The target, a barstar (barnase inhibitor) domain-containing protein from Xanthomonadales, poses a problem of mixed chemistry. Its site combines small alanines, larger aliphatic and aromatic side chains, and scattered acids and amides, so a binder has to cover uneven nonpolar surface without stranding polar groups.

Target sequence: MSAVELGALLADASQAGAYFVDVRDREALIEAGGTLKFSVLPVDLRGCDHAQTALLSIAEVLRFPDWFGENLDALSDCLNDLSWLPAEGYVMVLEHAEDWRAREPDTFDAAVEIFNETAARWAEMRVPFWAFVPLPAKLLEEIAA

Starting binder: MEEYFSKVPEGFPEELLEEAVELLRKLIREGNENYFPVVELKSDEDGKEYYIEPGYIPVVRIR

In silico complex, binder last:
Amino acid sequence: MSAVELGALLADASQAGAYFVDVRDREALIEAGGTLKFSVLPVDLRGCDHAQTALLSIAEVLRFPDWFGENLDALSDCLNDLSWLPAEGYVMVLEHAEDWRAREPDTFDAAVEIFNETAARWAEMRVPFWAFVPLPAKLLEEIAA
Amino acid sequence: MEEYFSKVPEGFPEELLEEAVELLRKLIREGNENYFPVVELKSDEDGKEYYIEPGYIPVVRIR
């Protein structure tokens, strides 16, 4: 009988940022975030093949305010605020991001840069901000090569 | 019960849980950009021995 524990890692803000992960590990990451009582934010990006639809899906799940401008600068502003979702840590899971990454890689990469910059800023306050992108194992191995 | 463990096998010794936390923290400090360290909490099938094992899950940091 075994259990896999990730909690001390997720609680370490200095490691936080954007990661591709194996989709088979998705539930373990979500469960660990919940055990820490972090805000766990699964965003379903199925069918989102460009930034506009992806940003609207993120805004809906993270409850961005009505002044959200629906662009990457506005995304950064909202992620660096999150005063409407106070938490000791954040675990955002970008599910089914493959279409967006394949169709508009430049905007996907720009969003990831924002996620990493956001994580670095939250880490100054010792708040972990994680952005996980689950992928099938074969694709994850190809990217790691 | 340690705040970092989502599920702990029944009867698992508290001192091993403390060791598992310290092992995980050590693995985090050593760092490996291609893996997240984990600690597995195990018991043998004879039910007489509890132990911990380091493990890793593959990740890719997105730059």

Every structure and outcome here is computed, with nothing measured in a laboratory.

In the starting design, which is the first lead, binder Val39, Val60 and Ile62 form backbone hydrogen bonds with target Glu5, Phe20 and Ala18, respectively. Binder Phe36 sits among target Leu9, Tyr19, Leu29, Trp130 and Phe132.

Trial 1, E33Y/P54L, comes out behind the starting design in the prediction. Neither Glu33, in the binder's second strand, nor Pro54, in its third, holds a lasting contact with the target. The variant cannot be placed reliably, so contacts do not explain the loss.

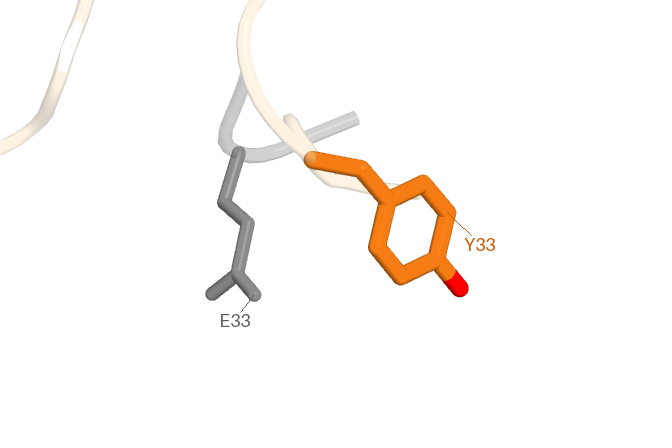
E33Y is shown with the old side chain gray and the new one orange; target residues, blue in close-ups, are too distant to appear here. Each close-up shows one of several predicted models, with close polar atoms joined by dashes; the text counts only contacts that most of the models share.

Trial 2, L27P/E33Y, is expected to enhance affinity greatly. In a binder loop, Pro27 meets target Leu9 and Gln15, where leucine had no consistent partner, and binder Tyr33 reaches target Ala144. Binder Val21 and Leu24 gain contacts with target Ala8 and Glu5, respectively, and binder Asn32 hydrogen-bonds to the Ala144 backbone. Binder Ile28 leaves target Ala8 and Leu9, and Phe36 leaves target Leu29. Proline may stiffen the loop while offering a compact nonpolar surface, but neither mutation is tested alone. Both carry forward into the current lead.

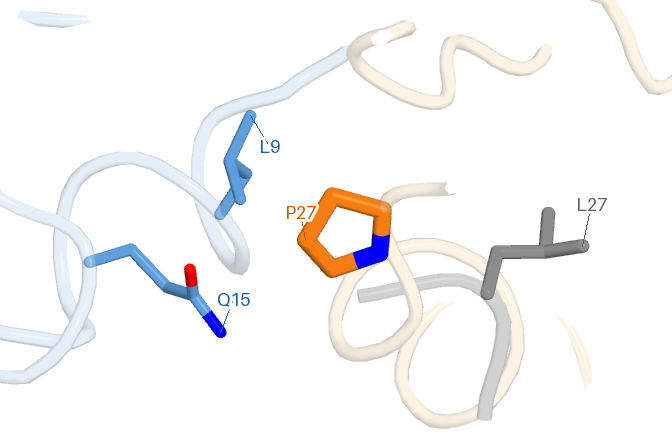
L27P is shown with target Leu9 and Gln15, the old binder overlaid on the new pose.

In trial 3, Y4I/F36Y falls far behind the current lead in the prediction. Binder loop residue Tyr4 normally covers target Gly7, Ala8, Ala11 and Leu36, while Phe36, in the second strand, lies against the target's aromatic cluster. The variant has no dependable pose. Losing a broad ring at position 4 or burying a hydroxyl at position 36 could each be costly.

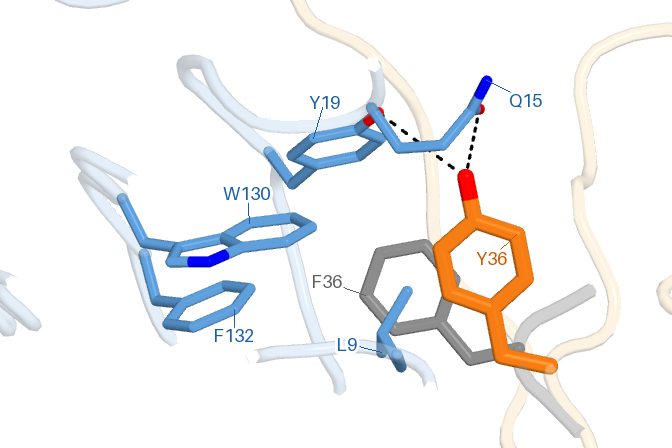
F36Y is shown among target Leu9, Gln15, Tyr19, Trp130 and Phe132.

Trial 4, R25K/P27K, is expected to reduce affinity sharply. Arg25, in the binder's helix, has no persistent target partner, whereas Pro27 rests against target Leu9 and Gln15. A flexible, charged lysine seems a poor substitute for that ring, although the paired change and an uncertain pose leave the cause open.

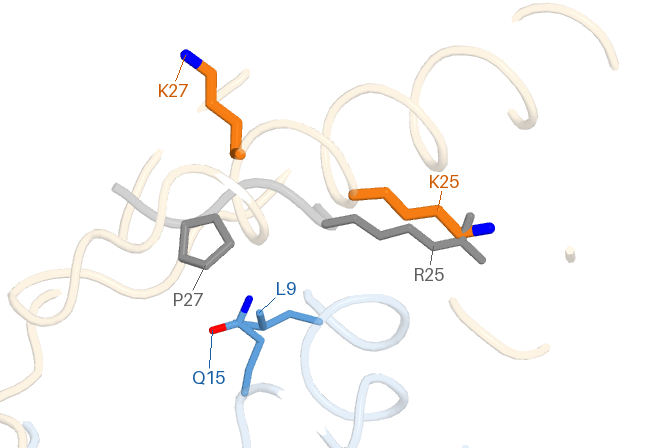
R25K/P27K is overlaid on the earlier pose beside target Leu9 and Gln15.

For trial 5, V21F/F36W, the prediction is lower affinity. On the binder's helix, Phe21 touches target Ala8 as valine did, and binder Trp36 keeps the partners of phenylalanine while adding target Leu29. Binder Val39 and Leu41 gain contact with target Glu5, but binder Tyr4 loses target Ala8 and Pro27 loses target Gln15. The larger rings may displace neighbouring parts of the interface.

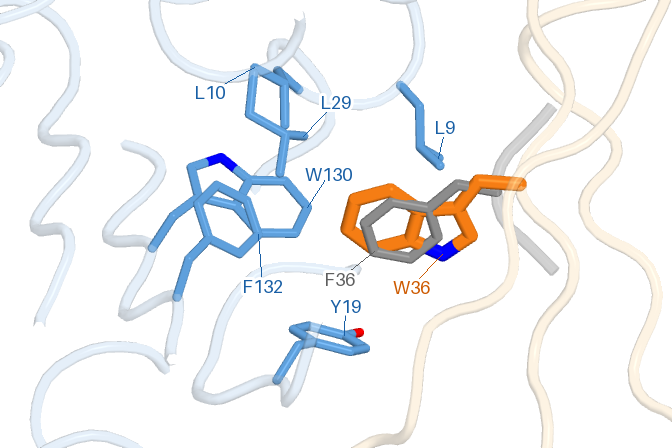
F36W is shown with target Leu9, Leu10, Tyr19, Leu29, Trp130 and Phe132.

Trial 6, N34V/R61F, comes out ahead in the prediction. In the binder's third strand, Phe61 keeps arginine's contact with target Tyr19 and replaces its hydrogen bond to target Asn116 with packing. Binder Arg29 gains a hydrogen bond to target Gln15. Position 34 has no regular target contact before or after, though a beta-branched valine may steady the second strand. The credit belongs to the pair, and both join L27P/E33Y in the current lead.

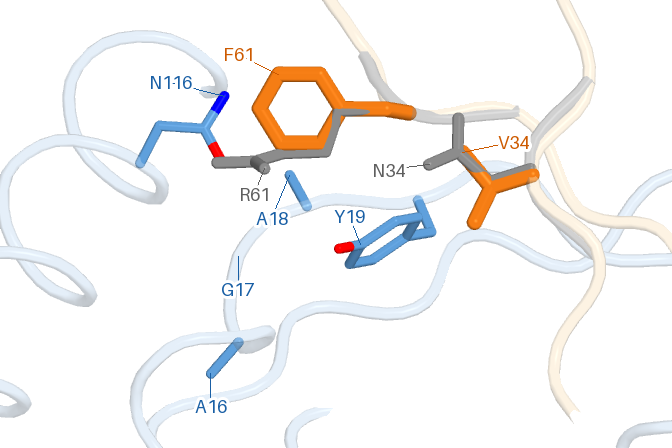
N34V/R61F is shown with target Ala16, Gly17, Ala18, Tyr19 and Asn116.

Trial 7, R25E/R63H, brings a large drop in expected affinity. Binder Arg25 only grazes target Ala8, Asp12 and Gln15, and the binder's terminal Arg63 brushes target Asn116. Neither replacement keeps those contacts. Such light interactions hardly explain the size of the loss, but removing positive charge and placing an acid near Asp12 may be unfavorable.

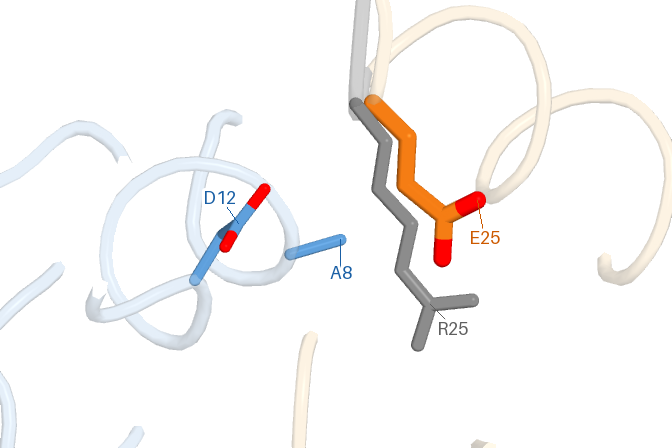
R25E is shown near target Ala8 and Asp12.

With S6E/Y33V, trial 8 lands far behind in the prediction. In the current lead, binder loop residue Ser6 hydrogen-bonds to target Glu5 and touches Thr35, while binder Tyr33 covers target Ala144. No reliable arrangement emerges for the variant. Charge repulsion at position 6 and shorter reach at position 33 are both candidates, and this trial cannot separate them.

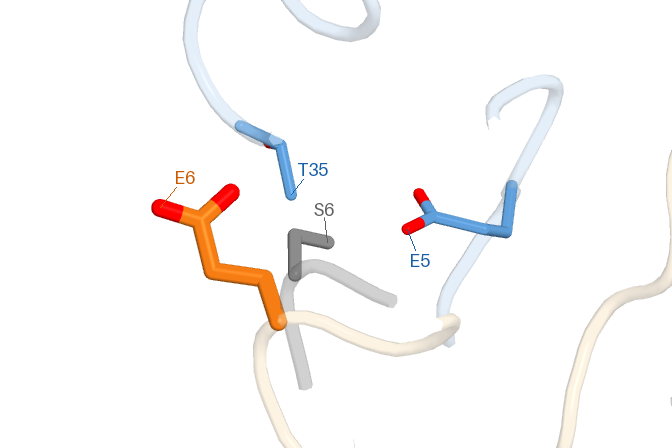
S6E is shown beside target Glu5 and Thr35.

Trial 9, Y33H/F61R, leaves predicted affinity about unchanged. Binder His33 touches target Ala144 and hydrogen-bonds to its backbone as binder Asn32 lets go. The restored Arg61 again bonds to target Asn116, binder Arg29 bonds to target Tyr19 and the Gln15 backbone, and binder Val34 meets Tyr19. Phenylalanine therefore seems dispensable at position 61, at least alongside His33. The current lead stays.

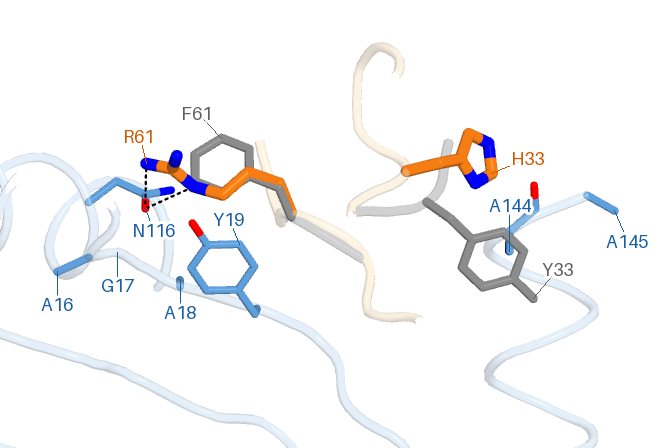
Y33H/F61R is shown with target Ala16 through Tyr19, Asn116, Ala144 and Ala145.

Trial 10, Y33K/P58K, comes out about level in the prediction and is not carried forward. Binder Lys33 still reaches target Ala144, perhaps using its methylene chain in place of the ring. In the third strand, Lys58 skims target Leu140 as lightly as proline did. Binder Asn32 loses Ala144 while Arg29 and Val34 pick up target Tyr19, changes that may offset each other.

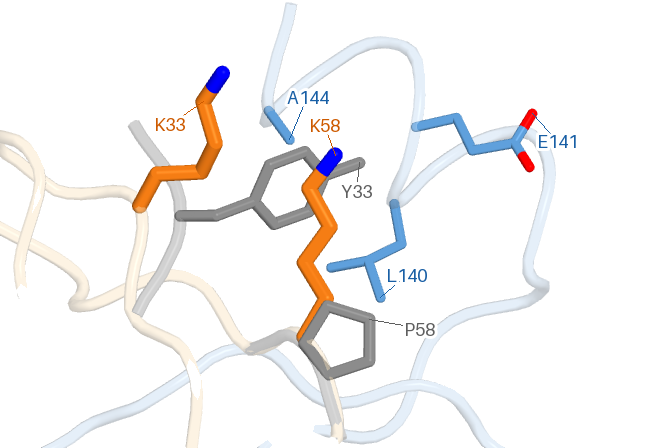
Y33K/P58K is shown with target Leu140, Glu141 and Ala144.

In trial 11, F5K/V59L is expected to reduce affinity greatly. Binder loop residue Phe5 lies against target Glu5, and Val59, in the third strand, against target Tyr19 and Val21. Lysine might seem suited to a glutamate neighbour, yet the variant finds no trustworthy pose. The lost ring may matter, or leucine may fit the strand less well than valine.

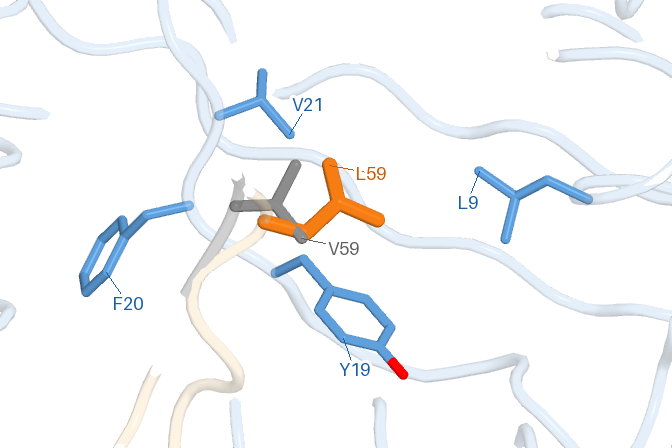
V59L is shown with target Leu9, Tyr19, Phe20 and Val21.

Trial 12, L24A/R63Q, trails the current lead in the prediction. From the binder's helix, Leu24 spans target Glu5, Leu6 and Ala8, whereas alanine scarcely reaches Ala8 and Leu9. Binder Gln63 gives up the faint contact with target Asn116. Although binder Ile57 gains target Leu6, binder Ser6, Lys7 and Val21 lose contacts, suggesting that a smaller side chain at position 24 loosens the surrounding packing.

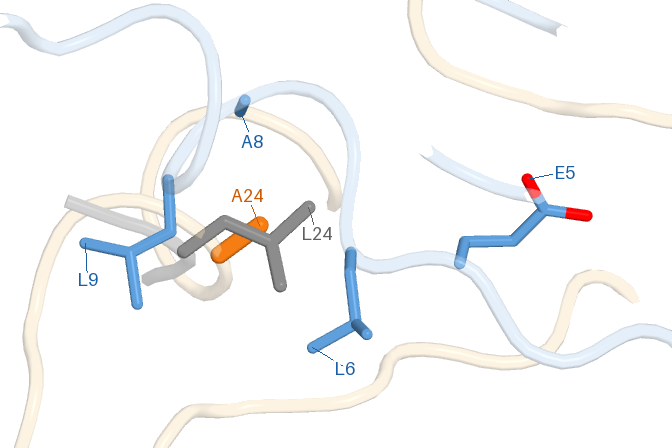
L24A is shown with target Glu5, Leu6, Ala8 and Leu9.

Trial 13, S6E/I62R, makes little difference to predicted affinity, and the current lead stands. Binder Glu6 keeps the backbone hydrogen bond to target Glu5 and the contact with Thr35, despite approaching the like charge of target Glu31. In the binder's terminal loop, Arg62 abandons isoleucine's hydrogen bonds and its seat among target Ala18, Tyr19, Phe20, Val112 and Val133, touching Ile143 instead. New contacts from binder Arg29, Val34 and Phe36 may compensate, but the tolerance is not well explained. Because Glu6 is accommodated here, suspicion for trial 8 shifts toward Y33V.

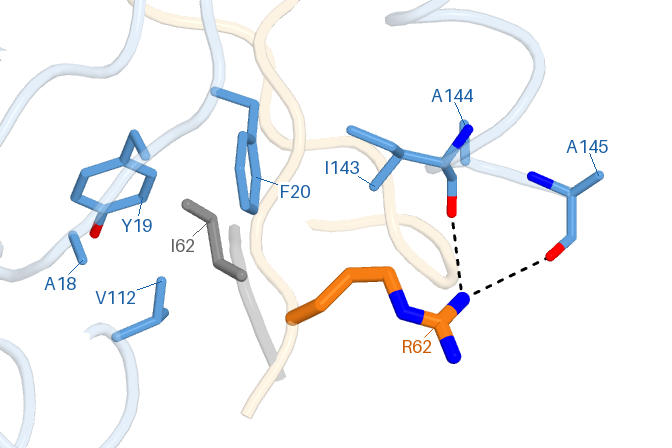
I62R is shown with target Ala18, Tyr19, Phe20, Val112 and Ile143 through Ala145.

The prediction puts trial 14, F36R/V38Y, far behind. Both positions lie in the binder's second strand, where Phe36 meets the target's aromatic cluster and Val38 meets target Val4 and Leu6. The variant's placement is unresolved. A charge in the first nonpolar patch or excess bulk in the second could plausibly disrupt the fit.

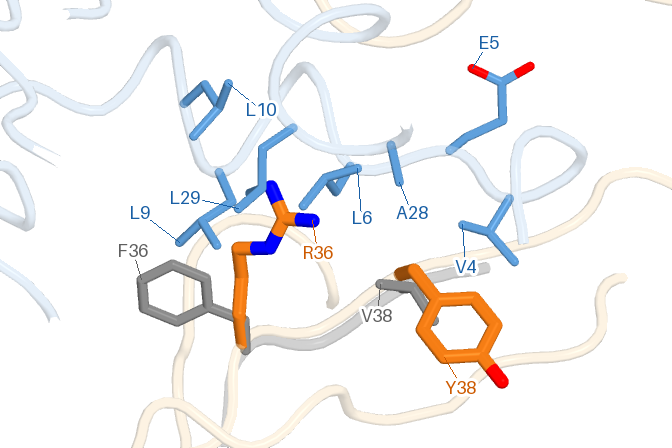
F36R/V38Y is overlaid on the earlier pose with target Val4, Glu5, Leu6, Leu9, Leu10, Ala28 and Leu29.

Trial 15, Y4I/I62F, is expected to weaken binding substantially. Binder Ile4 retains target Ala8 and Leu36 but loses Gly7 and Ala11. Binder Phe62 keeps target Phe20, Val112 and the bond to Asn116 and adds Asp109, while losing Tyr19, Val133 and the backbone pairing with Ala18. Y4I also appears in trial 3, which makes it suspect, though a rigid ring at position 62 could contribute.

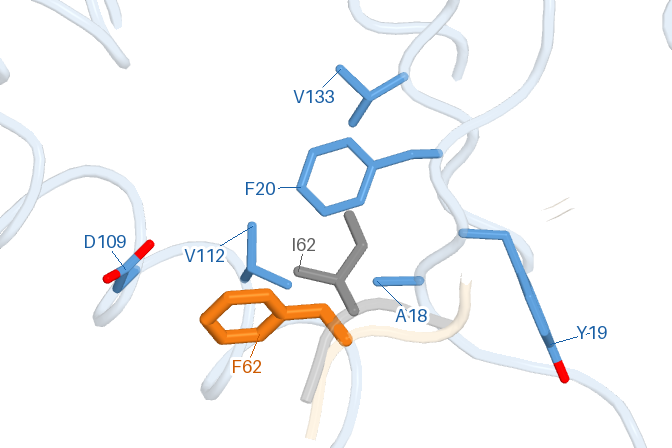
I62F is shown with target Ala18, Tyr19, Phe20, Asp109, Val112 and Val133.

Trial 16, Y4F/V21E, comes out far behind in the prediction. Binder Phe4 preserves tyrosine's contacts, but Glu21 hardly reaches target Ala8, against which valine rested. Binder Leu24 gains a backbone hydrogen bond with target Leu9, while Pro27 loses target Gln15. A carboxylate facing alanine's methyl group is the likelier problem, although the missing tyrosine hydroxyl cannot be excluded.

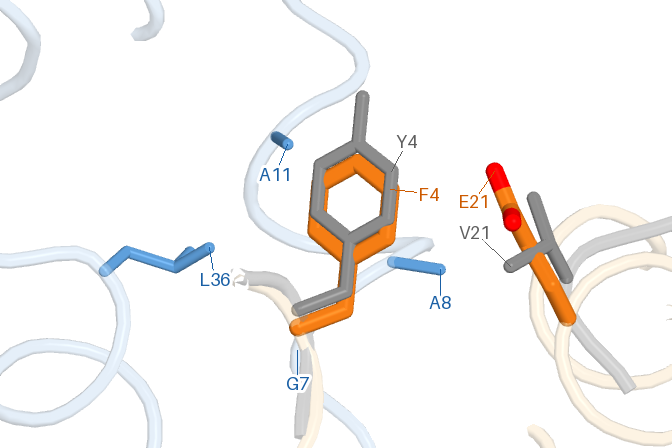
Y4F/V21E is shown with target Gly7, Ala8, Ala11 and Leu36.

The best design overall is the lead from trial 6, carrying L27P/E33Y/N34V/R61F. It comes out far ahead of the start in the prediction, with a confidently modelled interface.

Final binder: MEEYFSKVPEGFPEELLEEAVELLRKPIREGNYVYFPVVELKSDEDGKEYYIEPGYIPVVFIR

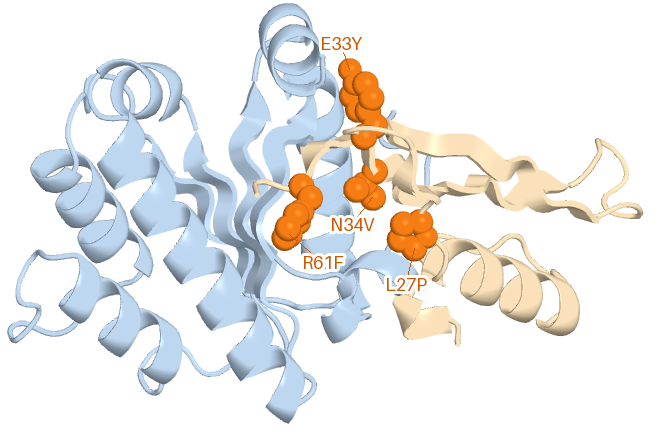
The whole final complex is shown with the target pale blue, the binder pale orange and side chains that differ from the start as orange spheres.

For this target, the predictions favor closely sized nonpolar side chains around backbone pairing with target Glu5, Ala18 and Phe20. Since mutations come in pairs, preferences at single positions remain inferences. On the binder, they point to Phe36 against the aromatic cluster, compact valines at 38 and 59, and Tyr4, Val21, Leu24 and Pro27 around target Ala8 and Leu9. The best design also keeps Phe5 and Arg25 and has a strand-friendly valine at 34.

Other binder positions allow more freedom in the combinations tried: tyrosine, histidine or lysine at 33 to reach target Ala144, phenylalanine or arginine at 61, and isoleucine or arginine at 62. The predictions disfavor variants that add charge, a hydroxyl or bulk at 36, enlarge 21, 38 or 59, shrink 24, or place an acid at 21 or 25. They likewise argue against combinations with isoleucine at 4, lysine at 5 or 27, valine at 33 or phenylalanine at 62.